Target, a Mov34/MPN/PAD-1 family protein from Cyanophyceae: MLVLTAAQLGQLITQAQNSYPEECCGLLLGHGKTVEQIWPTANSWTLEFSQAMPELLSSEPQFQSRRDRFAIAPREILQAQKFARTAGLAIIGIYHSHPDHPAVPSEYDRAIAWDIYSYLILSVENHQVTTYRSWVLTGDRQFQEETLQIQPSQSRTL

Starting minibinder, 64 residues: VSYEDGVEFRILREFIEPVSGRPAALIEITDEEGDKMRLPAPLLYNPKTGKRFLFSSGFAHVLR

The predicted pose of the binder on its target:
């Protein structure tokens, strides 16, 4: 069960809607299954990856872009790991958005996934997030939906 | 050894991912300060350059 606050979910929704019609992405930092911090990243998908991706997946090779793919630069992953270490946190998940598609992992998402992370997917339709679902890989590398719990945010002065 | 944005990539182990049957590697990424992270990644071939590269959930990248 992945746990977020309403404020954290709001951050994800804002980023996903602001990125539409491109995929947004980022990392979830926390302990166990509790998210403590959202770590937004740039979608660093490039043409070089599009040209190589047919070897990984053959179904949609010629129109791949940031509209239907995401990538996080290795430097951003390392920066998040360094921050998490000093904050006593870990990288516990990855999130991304699906512009105009369901919050269900694609074959691409499954092919590149790590079995130690939660995968939180937000569906964005016409600039609005309509659904969000969390997923984990099983031992047979199939995604299984993970219960997502939204908790109240702590009171903070703005 | 290849650097991208100050990040070095090293393949620790290559393997065939048992469910998909596709090539993969355990890689170690290191910044210029020596901080490290290990992650598994698919090994892909770019036919335009003739080079292999790494790709993972999110992204990992190797240039030779």
């Amino acid at each position: 069960m992945l746990v977020l606050t309403a404020a954290q979910l709001g951050q994800l929704i804002t980023q996903a809607q602001n990125s539409y019609p491109e995929e947004c992405c980022g990392l979830l930092l926390g302990h166990g299954k509790t998210v403590e911090q959202i770590w937004p990243t740039a979608n660093s998908w490039t043409l070089e990856f599009s040209q190589a991706m047919p070897e990984l997946l053959s179904s949609e090779p010629q129109f791949q872009s940031r509209r239907d793919r995401f990538a996080i630069a290795p430097r951003e992953i390392l920066q998040a790991q360094k921050f998490a270490r000093t904050a006593g946190l870990a990288i516990i998940g990855i999130y991304h958005s699906h512009p105009d598609h369901p919050a269900v992992p694609s074959e691409y998402d499954r092919a590149i996934a790590w079995d130690i992370y939660s995968y939180l997917i937000l569906s964005v339709e016409n600039h609005q997030v309509t659904t969000y679902r969390s997923w984990v890989l099983t031992g047979d590398r199939q995604f299984q939906e993970e219960t997502l719990q939204i908790q109240p945010s702590q009171s903070r002065t703005l | 050894v290849s650097y991208e944005d100050g990040v070095e990539f090293r393949i620790l182990r290559e393997f065939i991912e048992p469910v998909s049957g596709r090539p993969a590697a355990l890689i170690e990424i290191t910044d210029e300060e020596g901080d490290k992270m290990r992650l598994p990644a698919p090994l892909l071939y770019n036919p335009k350059t003739g080079k292999r590269f790494l790709f993972s959930s999110g992204f990992a990248h190797v240039l030779r």

The site included a hydrophobic patch of target residues P74, I77 and L78, bordered by basic R75, K82 and R85. It extended past the target's I72, I112 and W114 to the loop bearing R141, and took in helical residues from F49 to L56. All structures and binding effects here came from calculation rather than experiment. Each variant was compared with the parent sequence, the best design up to that point, and mutated positions always refer to the binder.

## Positions 31 and 53

The first variant combined D to E at position 31 with F to R at position 53. D31 had touched target L78 and formed a salt bridge with K82, while F53 had rested on target A52. Predicted binding was weaker. The model could not place this variant reliably, so its contacts were unknown, and neither mutation could be blamed alone.

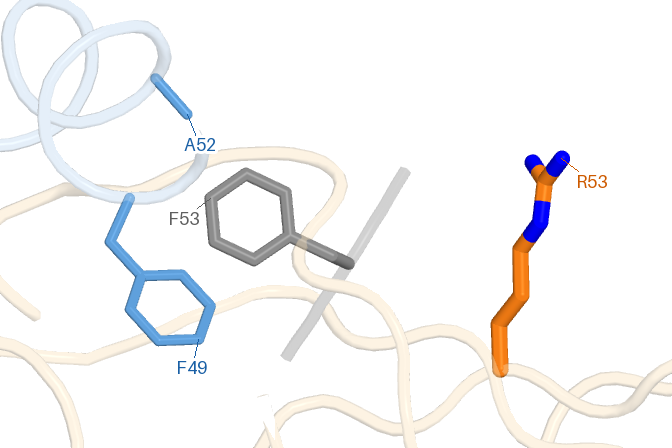
F to R at position 53, laid onto the parent's pose, with the old side chain gray, the new one orange and target F49 and A52 blue. In every panel, a dashed line is a polar contact in that particular model; only those that persist from model to model count as bonds in the text.

## Position 19

V to M at position 19 lengthened a loop residue lying against target D140 and R141. The calculation showed no clear preference. Methionine met target G139 instead, and binder S20 took up contact with R141, suggesting an exchange of comparable contacts.

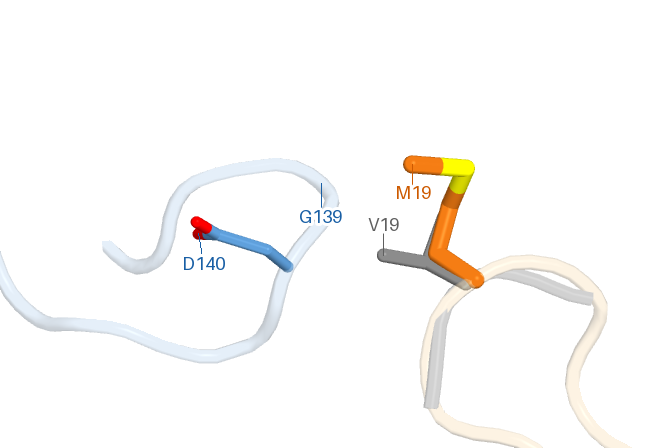
V to M at position 19 near target G139 and D140, with the old binder laid onto the new pose.

## Position 17

E to D at position 17 shortened an acidic strand residue that only grazed target R141. Predicted binding was essentially unchanged. Aspartate kept both the charge and the marginal contact, so there was probably little to lose.

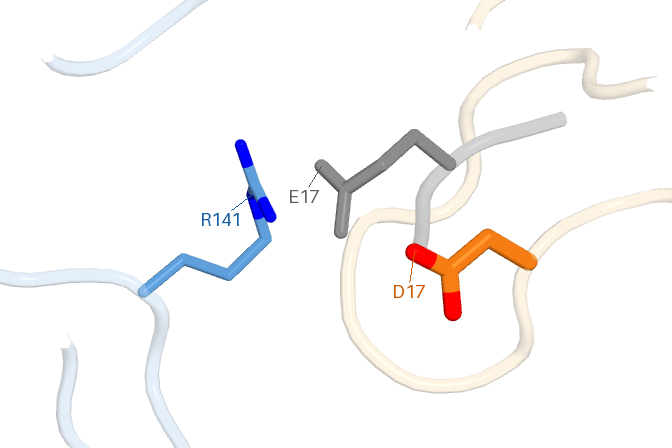
E to D at position 17 beside target R141.

## Position 48

K to D at position 48 reversed the charge of a loop residue touching target Q51. By the model, the variant was about as likely to bind as the parent sequence. The aspartate sat near the similarly charged target E55, a repulsion that water or loop movement may have softened.

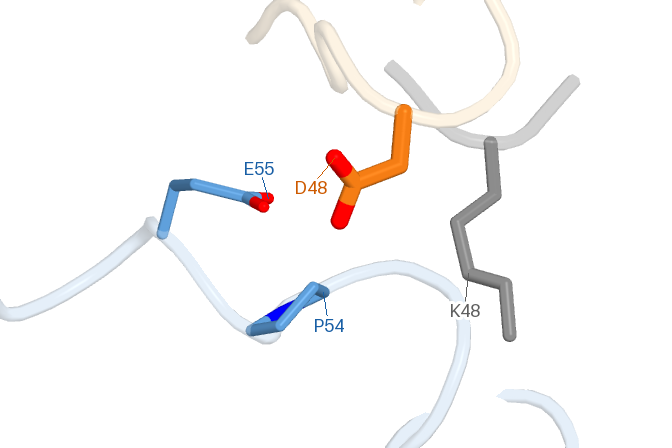
K to D at position 48 near target P54 and E55, with the old binder laid onto the new pose.

## Position 44

In the third strand, L to V at position 44 trimmed a side chain that leaned on target L56. The calculation favored this variant, which became the parent sequence. Valine touched target A52 and E55 as well as L56. Nearby, binder K51 gained a salt bridge to target E48, while binder F53 and F55 reached target E48 and A52, respectively. A compact, beta-branched residue suits a strand, and it may have let the sheet settle closer to the helix.

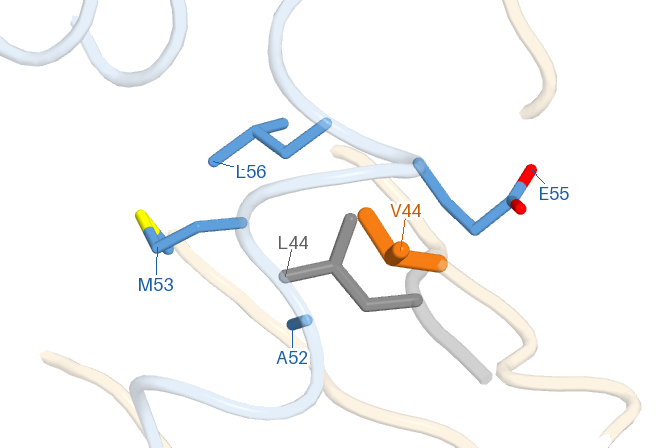
L to V at position 44 against target A52, M53, E55 and L56.

## Position 40

P to A at position 40 removed a ring that lay against target W114. Predicted binding weakened. Alanine made a backbone hydrogen bond to W114 without retaining the packing, and binder S57 lost contact with target Y117. Proline probably supplied both a nonpolar face for the tryptophan and a useful backbone restraint.

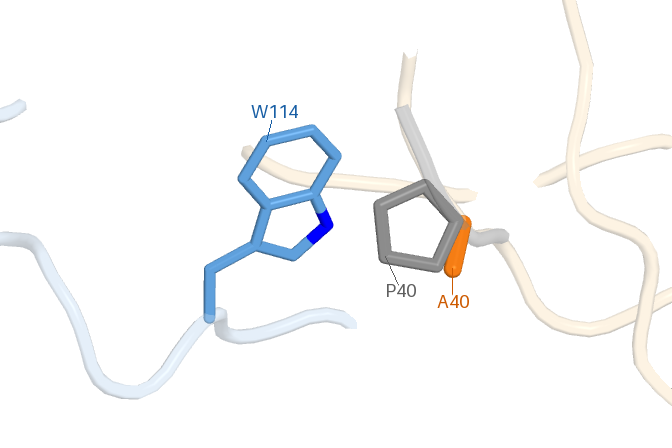
P to A at position 40 beside target W114.

## Position 3

Y to E at position 3 altered a loop residue with no persistent target contact. The model rated the variant less likely to bind. Glutamate made no lasting contact either, but the binder shifted, and its R22, K51 and S57 lost interactions with target L56, E48 and Y117, respectively. Local contacts did not explain the shift.

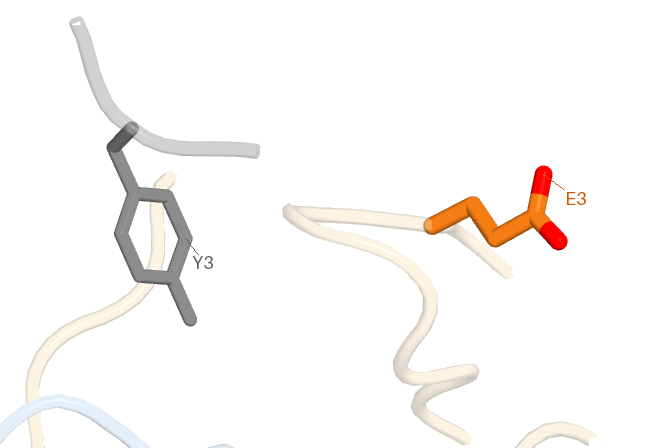
Y to E at position 3, with the old binder laid onto the new pose and no target residue near enough to draw.

## Position 6

G to D at position 6 added an acidic side chain to a loop position that brushed target R75. The calculation disfavored it. Aspartate formed a backbone hydrogen bond to R75, and other contacts appeared elsewhere, so the interface offered no clear explanation. The loop may have needed glycine's conformational freedom.

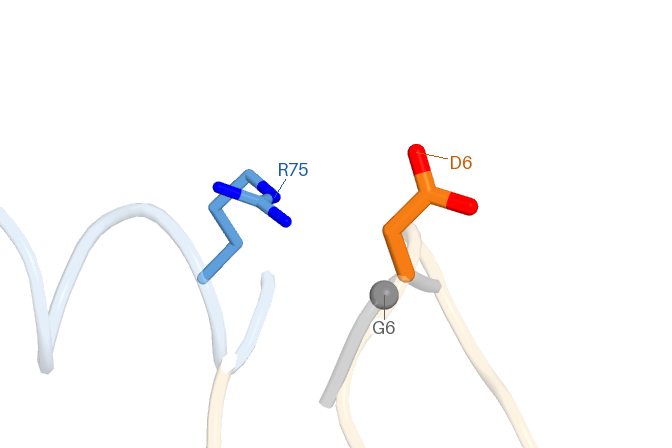
G to D at position 6 beside target R75.

## Position 42

P to F at position 42 replaced a third-strand residue that scarcely reached target L56 and A111. Predicted binding was much stronger, and the mutation was carried forward alongside V44. The phenyl ring lay against target I112, W114 and R141. Binder F15 and A24 also met W114, and binder E17 formed a salt bridge with R141. The large aromatic side chain probably filled space that proline had left open, helping its neighbors engage the same surface.

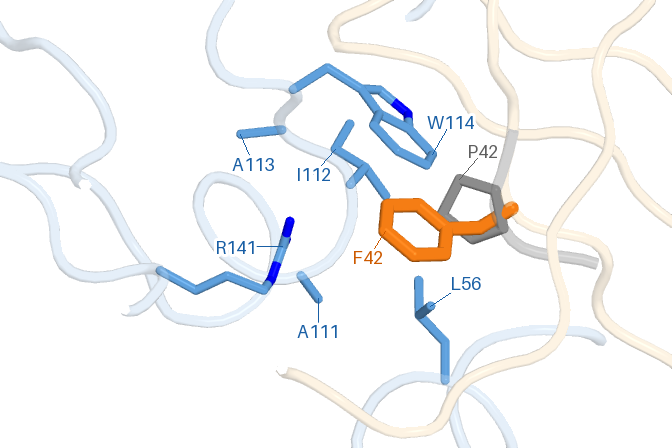
P to F at position 42 among target L56, A111, I112, A113, W114 and R141.

## Positions 56 and 59

This variant paired S to K at position 56 with F to A at position 59. S56 had lightly contacted target I112 and W114, while F59 had covered target P74 and I77. By the model, the variant was far less likely to bind. Lysine lay against target Y117 and hydrogen-bonded to it, while alanine kept P74 but lost I77. Binder F15 and E17 also lost their interactions with target W114 and R141. Uncovering the hydrophobic patch was a plausible cause, although its effect could not be separated from that of the lysine.

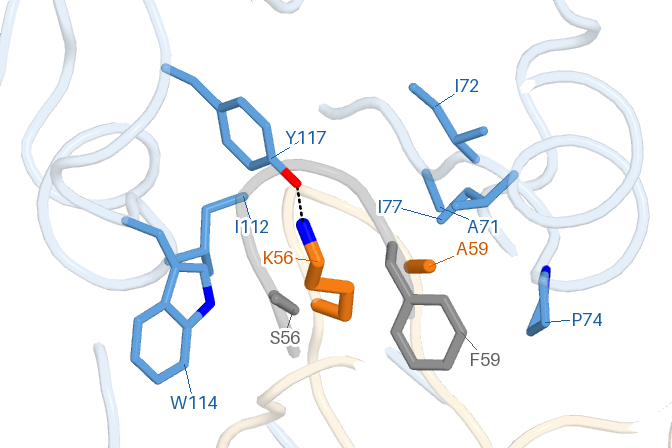
S to K at position 56 and F to A at position 59, with target A71, I72, P74, I77, I112, W114 and Y117.

## Positions 5 and 64

D to E at position 5 was combined with R to D at position 64. D5 had made a salt bridge and a backbone hydrogen bond with target R75, and R64 a salt bridge with target E48. Predicted binding stayed about level. Both bridges disappeared, while binder I29 gained contact with target P74. These ion pairs near the binder's ends may have contributed little, as is common when water competes for the charges.

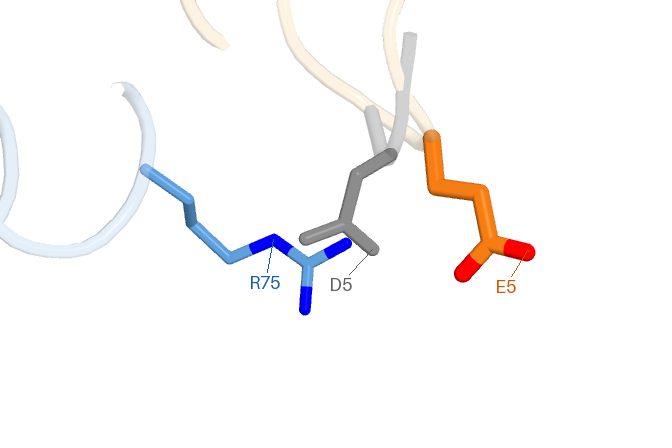
D to E at position 5 beside target R75.

## Serine at position 9

F to S at position 9 exchanged a first-strand ring touching target P74 for a small polar group. The calculation was largely indifferent. Serine made no sustained contact, but binder V7 reached P74, and binder A60 formed a backbone hydrogen bond with target I72. These adjustments may have compensated for the missing ring.

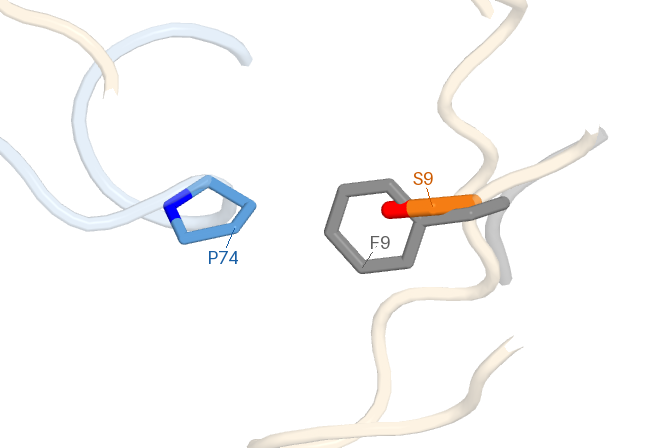
F to S at position 9 beside target P74.

## Position 20

S to Q at position 20 enlarged a loop residue at the fringe of target R141. Predicted binding was much weaker. Glutamine lay against R141, while binder E17 lost its salt bridge to that arginine, and both binder F15 and E17 parted from target W114. The longer side chain apparently gained its own contact at the expense of a more valuable arrangement.

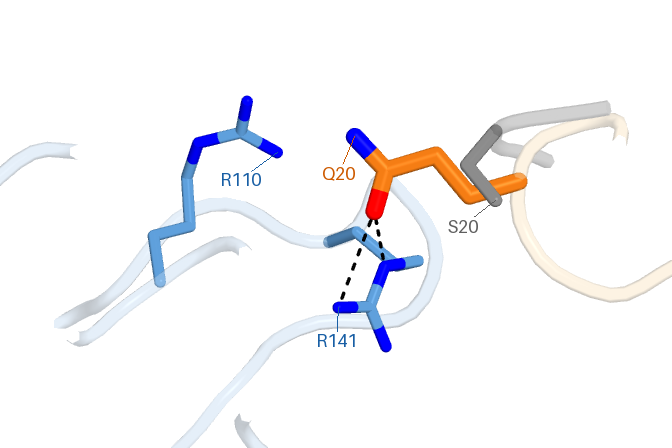
S to Q at position 20 near target R110 and R141.

## Positions 47 and 59

P to E at position 47 came together with F to M at position 59. P47 had touched target E55, and F59 had covered target P74 and I77. The model judged this variant more likely to bind, and it became the parent sequence. Glutamate had no stable partner on the target, whereas methionine retained P74 and I77. Binder I29 also reached P74, and binder A60 paired its backbone with target I72. A flexible hydrophobic side chain may have preserved coverage while letting the backbones align.

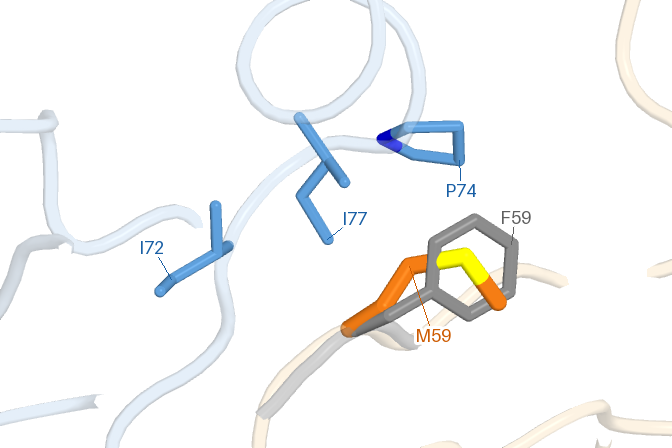
F to M at position 59 among target I72, P74 and I77.

## Position 47

E to P at position 47 restored the original loop residue in place of a glutamate with no regular target contact. Predicted binding hardly changed, and the parent sequence kept E47. Proline likewise stayed largely clear of the target. Because this variant retained M59, it pointed to methionine as the source of the preceding gain.

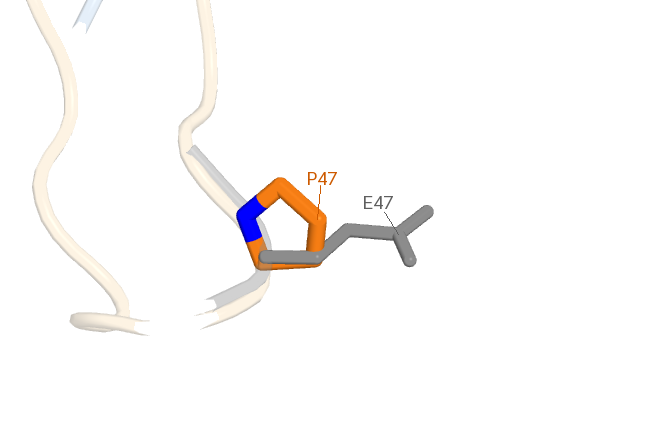
E to P at position 47, with no target residue near enough to draw.

## Valine at position 9

F to V at position 9 put a smaller hydrophobic residue in place of the ring touching target P74. The calculation favored the mutation, and it was kept. Valine maintained the P74 contact and binder D5 settled against target R75, although binder R22 lost contacts with target E55 and L56. Serine had suggested that the ring was dispensable; valine probably did better by shedding bulk while keeping a nonpolar contact and suiting the strand.

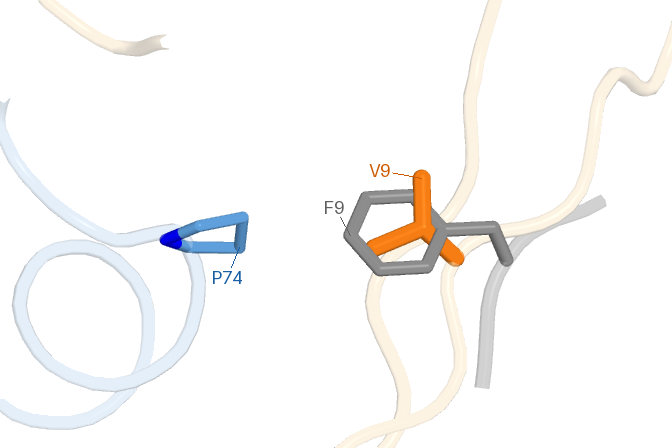
F to V at position 9 beside target P74.

## What the predictions favored

The best design overall: VSYEDGVEVRILREFIEPVSGRPAALIEITDEEGDKMRLPAFLVYNEKTGKRFLFSSGMAHVLR

It carried V9, F42, V44, E47 and M59. Its predicted binding was much stronger than that of the starting design, and its interface was modelled with confidence.

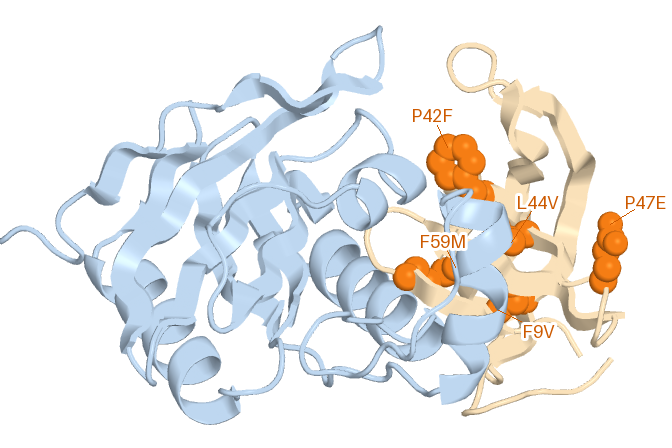
The final complex, with the target pale blue, the binder pale orange and side chains that differ from the start as orange spheres.

The predictions favored hydrophobic side chains sized to each part of the site. The largest gain came from an aromatic ring at binder position 42, against target I112, W114 and R141, where neighboring binder P40 was also preferred to alanine. Compact valines suited position 44, against target A52, E55 and L56, and position 9, beside target P74. At position 59, methionine was preferred to phenylalanine for covering target P74 and I77, next to the backbone pairing with target I72.

The charge changes tried at binder positions 47, 48 and 64 appeared to matter little. The calculation argued against glutamine in place of binder S20 and against acidic replacements for binder Y3 and G6. It also disfavored E31 with R53 and, more strongly, K56 with A59, both pairs that removed a binder phenylalanine from the interface.